Scientist: The target is a Sel1 repeat family protein from Pseudomonadota: MSLVSDTESENNEIKKAIDIVSQAFSDKDYGTALTLLKPLADLGIGEALGMLGLAYKTGSGVEPDGIKAVELLQKAVELGDVLAARNLALLYQFGMSNVEQNSEASKKYHQIAQKMGAKYGEFD

The starting nanobody, numbered sequentially along its chain, is: DVQLQESGGGLVQAGGSLRLSCAASGSLSDEFVVGWWRQAPGKEREFVARIFFTGSKFLADSVKGRFTISIDSAENTLALQMNRLKPEDTAVYYCFAKNTRSYWGQGTQVTVSS

Structure prediction before any mutation:
């Protein structure tokens, strides 16, 4: 029995939850997805913040909110989430009711996503 | 802030059973992980069992097969069913919950006589 494995167990459970959330979004089971996202987002998990930001961008299980989407996606980008950078680029390309279209910001986040997406190792 | 209150402790003969409960002021389903730790006199607090928000359960090797951990979502309580108790299970048992912060109950005494 080892208390040291708390971090490993916690990381494994986080990865497991992310996989479940991803599948739930793919299945359009927004209830399951958002329920599991809440603890993850509260912990500041970048991929979870990115998925939650996307949910607010698209209105998936929540009312669309561009300001909230930008806030969450920006935090996710700071934590290395490539998809969040791509979603910010799209959000600024078209704008939302409460977020003004901004071609310069769109280009910036597109370039950030390309840099973050450059592959030097396996993984998805 | 989440407040936790344990109940169900007491004196029991070796081989007996006890069920501990932990009531929480906030929804346990919002916690990243909830569980039980214990501290015997003169010893460090040690892990007993936990449930992650994913439903995954982990128990210490010393209690596997004897203890069961569960959440009652309707009652918003965390439970520890302790069977085939041994004198070495004698300790103060603490309810634990974690998200961004860790929260501990006040503890409940379990005493197992030979």

Colleague: Every structure and outcome here is a model's prediction, and nothing has been measured.

Scientist: With Arg50Asn and Thr54Phe, would you call the nanobody a stronger or weaker binder?

Colleague: Much weaker, as predicted. In CDR2, Arg50 forms a salt bridge with target Asp6 and a hydrogen bond with Ser9, while Thr54 hydrogen-bonds to target Glu13 and touches Ala17. The variant has no reliable pose. Losing the charge or the hydroxyl could be responsible.

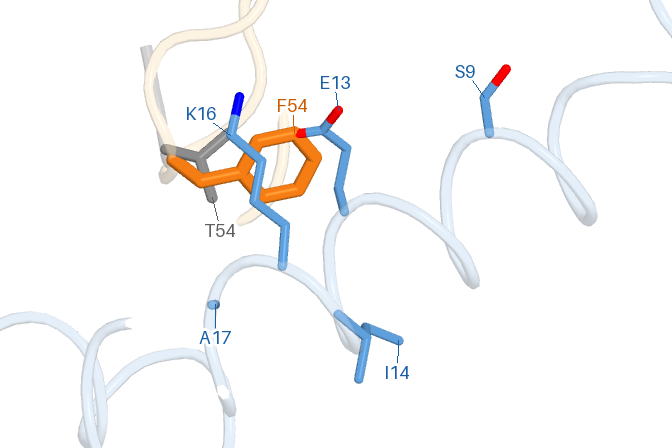
Thr54Phe laid onto the baseline pose near target Glu13 and Ala17, with the old side chain gray, the new one orange and target residues blue. Here and below, any dashes link polar atoms that lie close in one sampled model; the discussion ignores those that don't recur across predictions.

Scientist: Is Ser56Tyr an upgrade or a downgrade?

Colleague: A large predicted downgrade. Ser56, also in CDR2, hydrogen-bonds to Glu13 and Lys16 on a target helix. Tyrosine keeps a hydroxyl but holds it much farther out, probably beyond those partners, and the docking becomes uncertain.

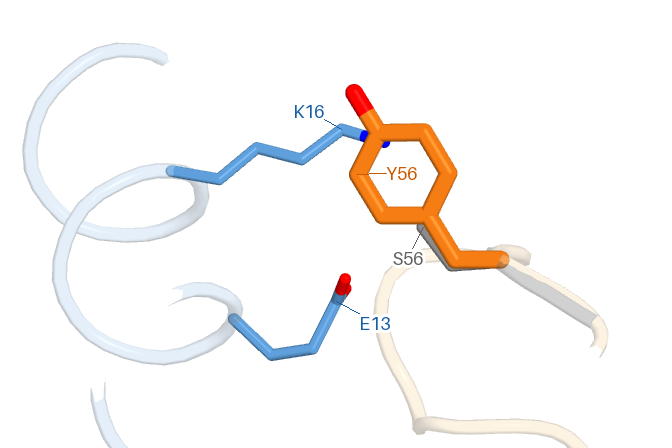
Ser56Tyr laid onto the baseline pose, with target Glu13 and Lys16.

Scientist: Would Ser56Gln be preferred over the baseline?

Colleague: No, the baseline is predicted to bind far better. Glutamine can donate and accept hydrogen bonds, yet no dependable pose emerges. Polarity alone seems insufficient, so serine's short reach may matter.

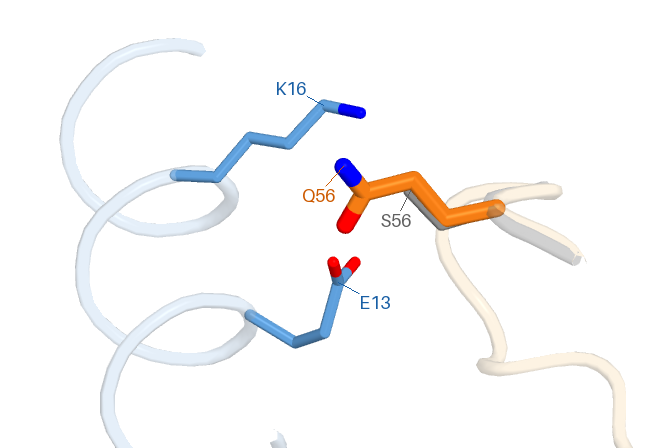
Ser56Gln placed on the baseline pose beside target Glu13 and Lys16.

Scientist: What do Asp30Tyr and Phe32Glu do to target engagement?

Colleague: Probably weaken it greatly. In CDR1, Asp30 only grazes target Lys38 and Pro39, but Phe32 rests against target Glu10, Ile14 and Leu43. The variant finds no settled pose. I suspect the cost of putting a negative charge beside an acid and hydrophobic side chains, though neither mutation is isolated.

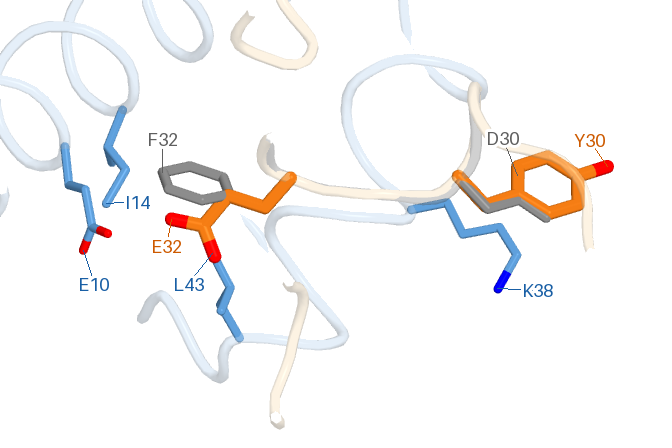
Phe32Glu and Asp30Tyr laid onto the baseline pose, with target Glu10, Ile14, Lys38 and Leu43.

Scientist: Do Phe52Glu and Phe58Lys make a stronger or weaker binder?

Colleague: Far weaker, by prediction. Phe52 in CDR2 lies along target Ser9, Glu10 and Glu13, whereas Phe58 just brushes Ser9 and Glu13. The new complex cannot be placed with confidence. Exchanging a broad ring for an acid among the target's glutamates is a plausible cause, but the lysine may contribute.

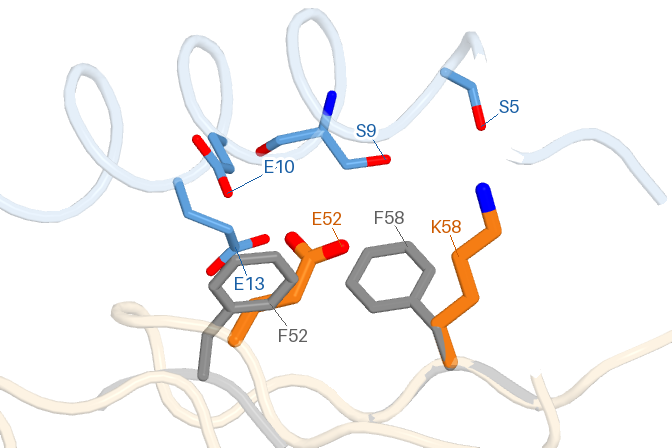
Phe52Glu and Phe58Lys overlaid on the baseline pose near target Ser9, Glu10 and Glu13.

Scientist: Are Asp30Ile and Phe32Gly together an upgrade or a downgrade?

Colleague: A steep downgrade in the model, with no trustworthy pose. Glycine has nothing to replace the ring covering target Ile14 and Leu43. That looks more costly than changing the nanobody's peripheral Asp30, although the effects are entangled.

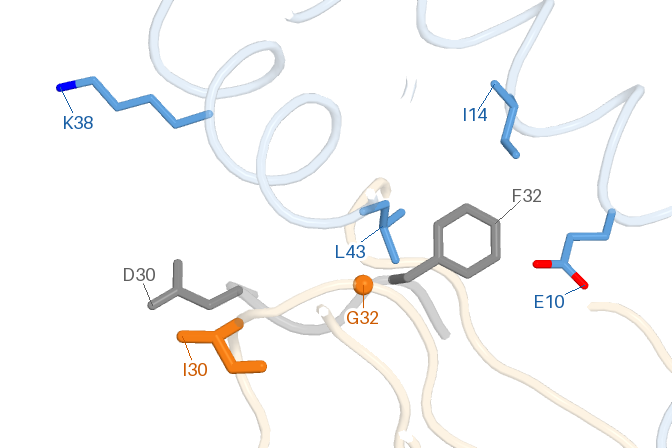
Phe32Gly and Asp30Ile with target Glu10, Ile14, Lys38 and Leu43.

Scientist: Would you choose Ser56Gly over the baseline?

Colleague: No, predicted binding is much worse, and the pose is unresolved. Glycine cannot crowd anything, but it lacks the hydroxyl for target Glu13 and Lys16. The position appears to need both small size and hydrogen bonding.

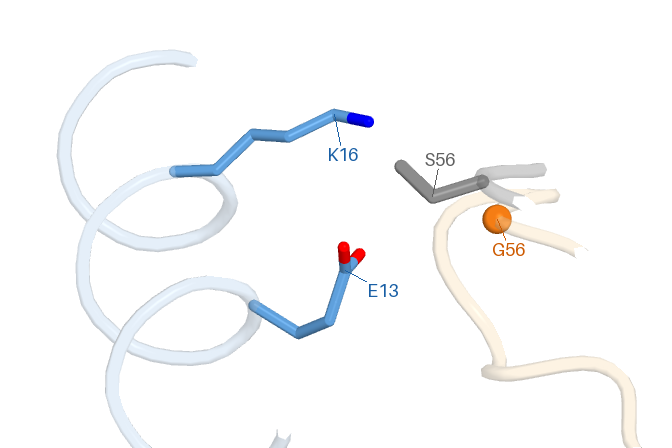
Ser56Gly beside target Glu13 and Lys16.

Scientist: What do you predict for Glu31Phe with Lys98Arg?

Colleague: Probably stronger engagement, so this design becomes the baseline. CDR1 position 31 has no steady target contact before or after. In CDR3, Arg98 keeps the salt bridge Lys98 makes with target Glu10, and nearby Thr100 gains contact with target Leu43. Arginine's broad charged group may suit the bridge, or removing an acid may help against this acidic target. Neither mutation can claim the credit alone.

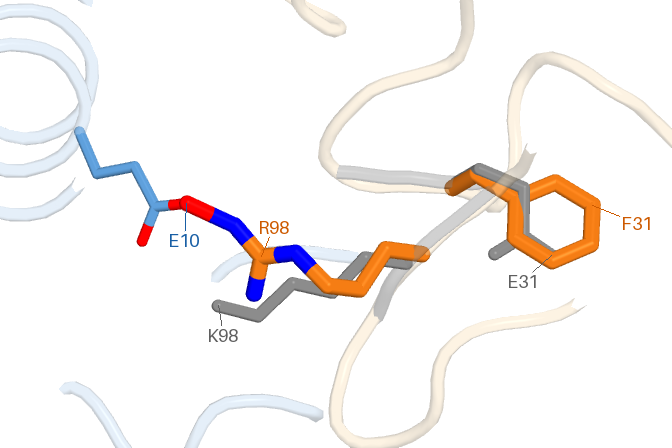
Lys98Arg and Glu31Phe, with target Glu10.

Scientist: Would Phe32Tyr plus Phe53Met bind more strongly or more weakly?

Colleague: Much more weakly, the model says. Tyr32 keeps the old ring's contacts and adds a hydrogen bond to the backbone of target Glu10. Met53 in CDR2, like Phe53, touches target Ala17, Leu36, Pro39 and Leu40. The nanobody's Thr54 gains target Ile20, and its Thr100 shifts from target Leu43 to Asp42. These contacts don't explain the drop, and an extra hydrogen bond evidently guarantees nothing.

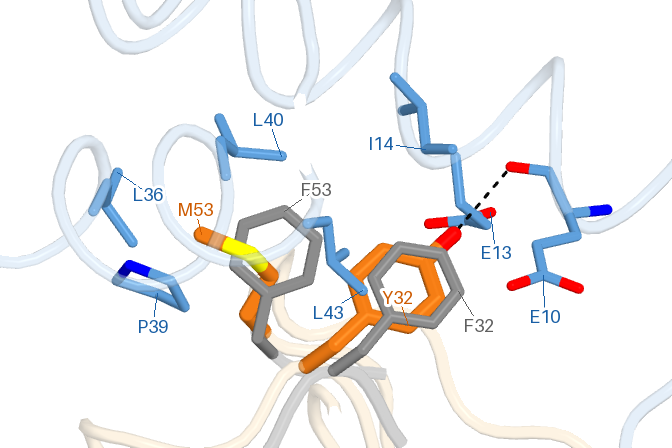
Phe53Met and Phe32Tyr among target Glu10, Ile14, Leu36, Pro39, Leu40 and Leu43.

Scientist: Is Thr54Gln a step up or down?

Colleague: A long step down in predicted binding. The baseline's Thr54 hydrogen-bonds to target Glu13 while nestling against Lys16 and Ala17. Glutamine gives no convincing pose. This mutation stands alone, which suggests that a compact, hydroxyl-bearing side chain fits that helix surface better than a long polar one.

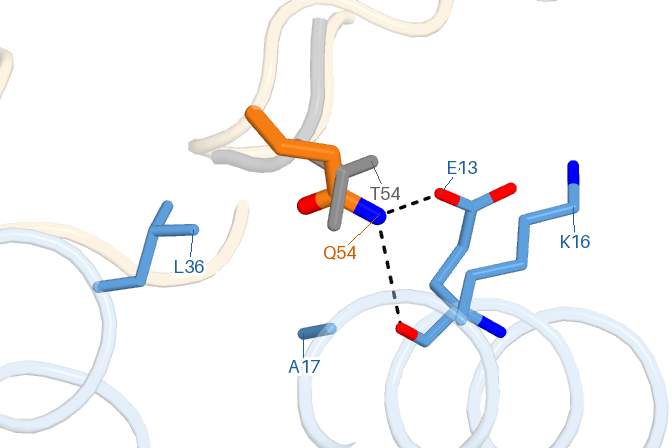
Thr54Gln with target Glu13, Lys16, Ala17 and Leu36.

Scientist: Would Phe52Leu with Thr54Val be preferred over the baseline?

Colleague: No, the baseline should bind far better, according to the model, and the variant's placement is uncertain. Valine mimics threonine's shape but cannot hydrogen-bond to target Glu13. Leucine lacks the flat face Phe52 presents to target Glu10 and Glu13. Either loss could matter.

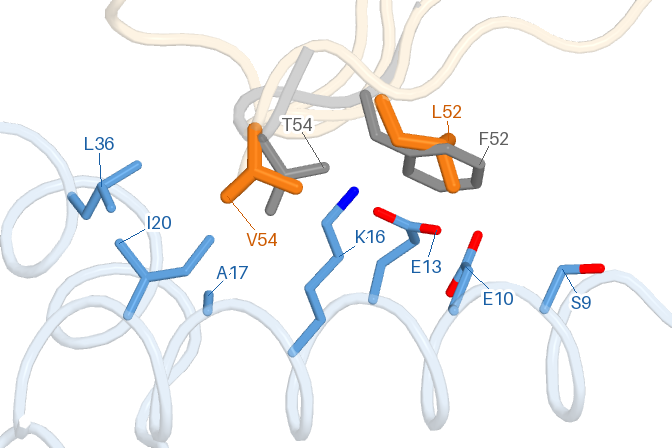
Thr54Val and Phe52Leu laid onto the baseline pose near target Glu10, Glu13, Lys16 and Ala17.

Scientist: How do Asp30Arg and Asn99Leu affect engagement?

Colleague: They probably strengthen it, and both enter the baseline. Arg30 keeps the aspartate's contact with target Lys38 and adds a salt bridge to Asp42. In CDR3, Asn99 touches target Leu43, while Leu99 also reaches Pro39 and Asp42. Framework Phe47 picks up target Leu3, and the nanobody's Thr100 loses Leu43. Complementary charge and wider hydrophobic coverage are both plausible contributors.

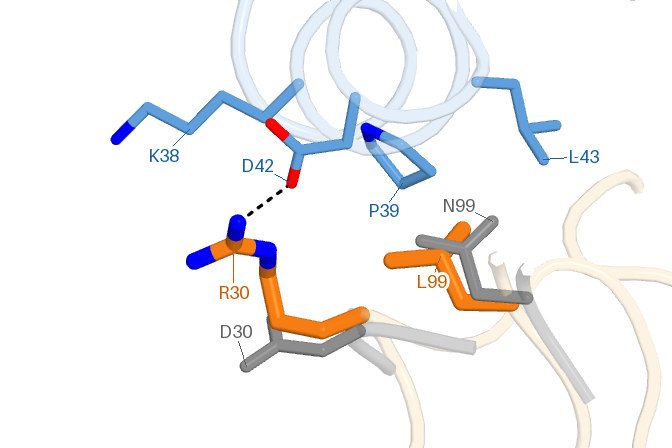
Asn99Leu and Asp30Arg with target Lys38, Pro39, Asp42 and Leu43.

Scientist: With Ser56Phe and Thr100Glu, is the binder stronger or weaker?

Colleague: Predicted to be far weaker, with no stable placement. Phenylalanine cannot make serine's hydrogen bonds to target Glu13 and Lys16, consistent with the earlier replacements there. Thr100 only skims target Asp42 and Leu43, but a glutamate might add repulsion from Asp42.

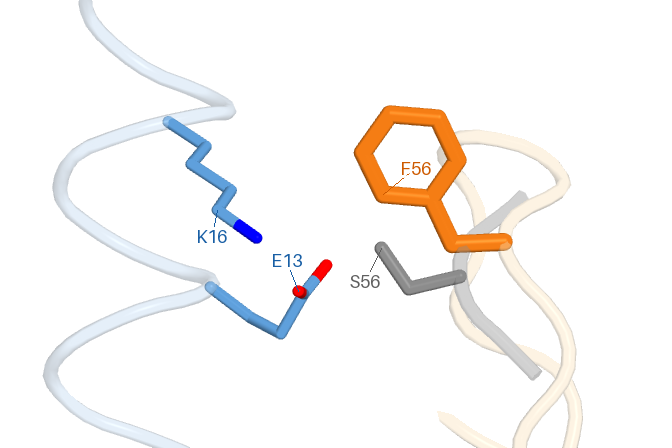
Ser56Phe beside target Glu13 and Lys16.

Scientist: Is Arg30Lys with Arg50Met an upgrade or a downgrade?

Colleague: A major computed downgrade, again without a credible pose. Lysine keeps the charge that lets Arg30 pair with target Asp42, but methionine cannot replace the salt bridge from Arg50 to target Asp6. That makes position 50 the likelier cause, without settling it.

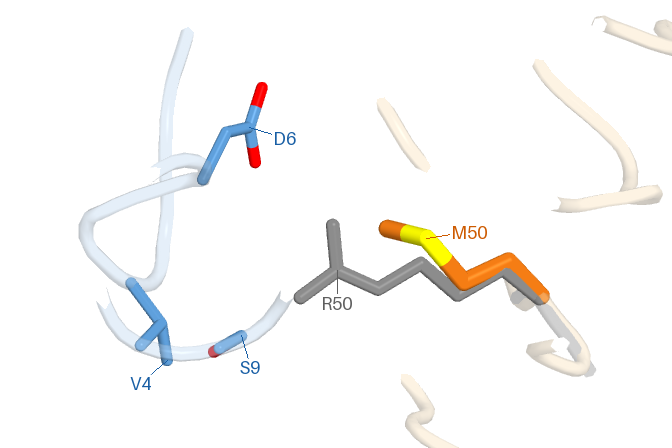
Arg50Met laid onto the baseline pose near target Val4, Asp6 and Ser9.

Scientist: Would Leu59Val be preferred over the baseline?

Colleague: No, they are predicted to bind about equally, so Leu59 stays. Neither side chain makes steady target contact from this CDR2 position, which probably explains the indifference.

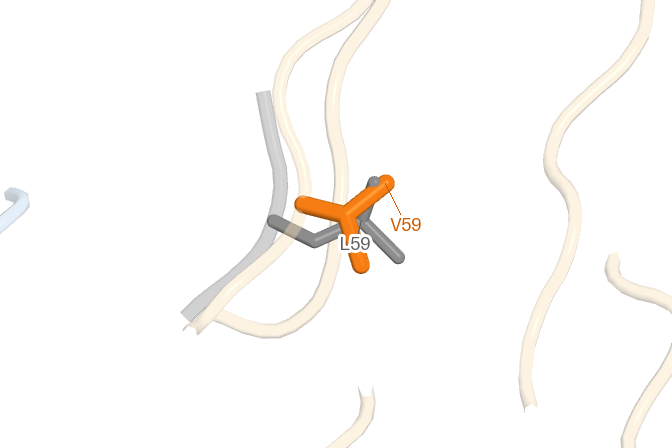
Leu59Val, with no target residue close enough to draw.

Scientist: What is the consequence of Phe52Tyr and Leu99Phe?

Colleague: Probably much weaker engagement. Tyr52 keeps target Glu13 but loses Glu10, and Phe99 keeps target Asp42 and Leu43 but loses Pro39. Both side chains are bigger yet touch less, suggesting a poorer fit at one or both sites.

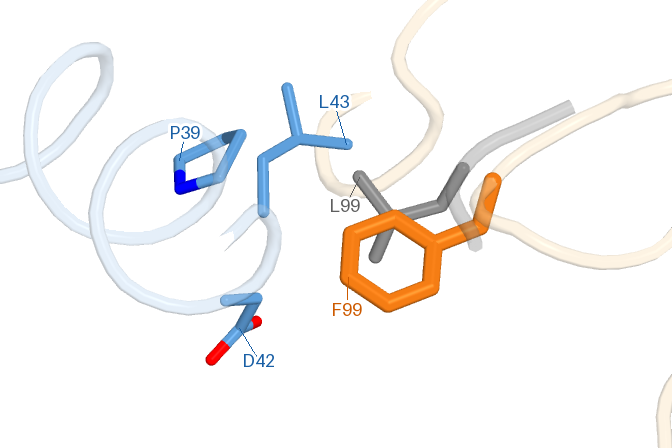
Leu99Phe with target Pro39, Asp42 and Leu43.

Scientist: Does Phe53Leu give a stronger or weaker binder?

Colleague: Stronger, as modelled, and it joins the baseline. Leu53 gives up target Ala17 but holds Leu36, Pro39 and Leu40. The nanobody's Thr54 gains target Ile20, while its Leu99 loses Asp42. A smaller, branched side chain may fit this hydrophobic patch more comfortably, letting the loop settle against the helices.

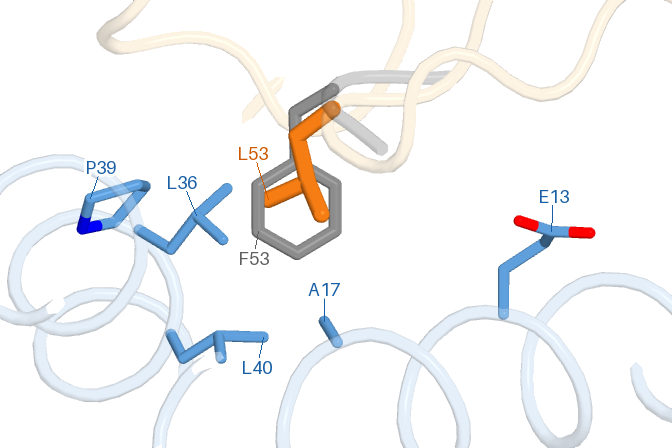
Phe53Leu among target Glu13, Ala17, Leu36, Pro39 and Leu40.

Scientist: Are Leu53Gly and Thr54Leu an upgrade or a downgrade?

Colleague: A severe predicted downgrade, with the pose left in doubt. Glycine would uncover target Leu36, Pro39 and Leu40. Leucine would put extra bulk by target Lys16, Ala17 and Ile20 while forfeiting the hydrogen bond to Glu13. Both changes could hurt.

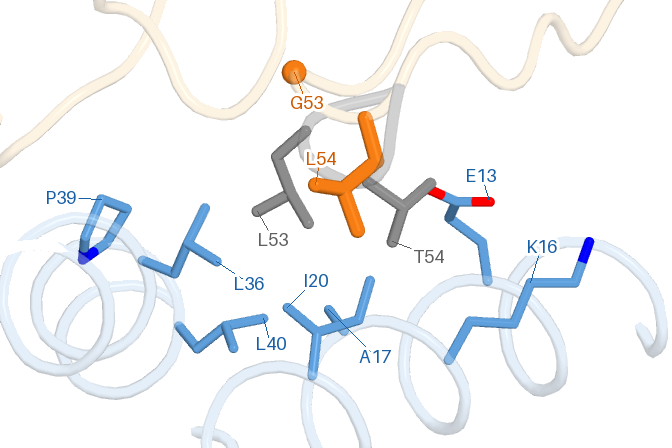
Thr54Leu and Leu53Gly near target Glu13, Ala17, Ile20, Leu36, Pro39 and Leu40.

Scientist: Which design is best overall?

Colleague: The one carrying Asp30Arg, Glu31Phe, Phe53Leu, Lys98Arg and Asn99Leu. It has a confident modelled interface and is predicted to bind far better than the start: DVQLQESGGGLVQAGGSLRLSCAASGSLSRFFVVGWWRQAPGKEREFVARIFLTGSKFLADSVKGRFTISIDSAENTLALQMNRLKPEDTAVYYCFARLTRSYWGQGTQVTVSS

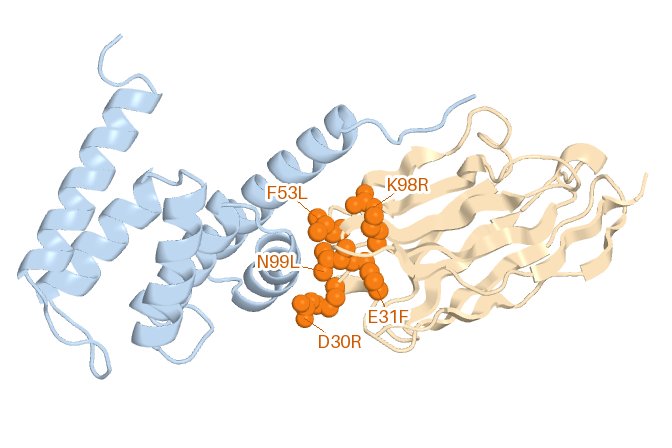
The whole final complex, with the target pale blue, the nanobody pale orange and side chains that differ from the start as orange spheres.

Scientist: What does this target want from a binder?

Colleague: The predictions favor well-fitted hydrophobic side chains on its helices: Phe32 against target Ile14 and Leu43, Leu53 against target Leu36, Pro39 and Leu40, and Leu99 against target Pro39 and Leu43. The nanobody's Phe52 supplies a flat ring along target Glu10 and Glu13, and framework Trp37 meets Leu3 in a target loop.

They also favor positive charges facing the target's acids, with Arg30 at Asp42 and Arg98 at Glu10. The nanobody's Arg50 looks worth keeping, though it is only changed in pairs and its salt bridge is not evident in the final model.

The clearest preference is for small hydroxyl-bearing side chains at nanobody positions 54 and 56: threonine bonding to target Glu13, and serine to Glu13 and Lys16. Every design replacing either fares far worse. The predictions also argue against placing acids near the target's acids, stripping hydrophobic contacts down to glycine, or assuming that a larger side chain will grip better.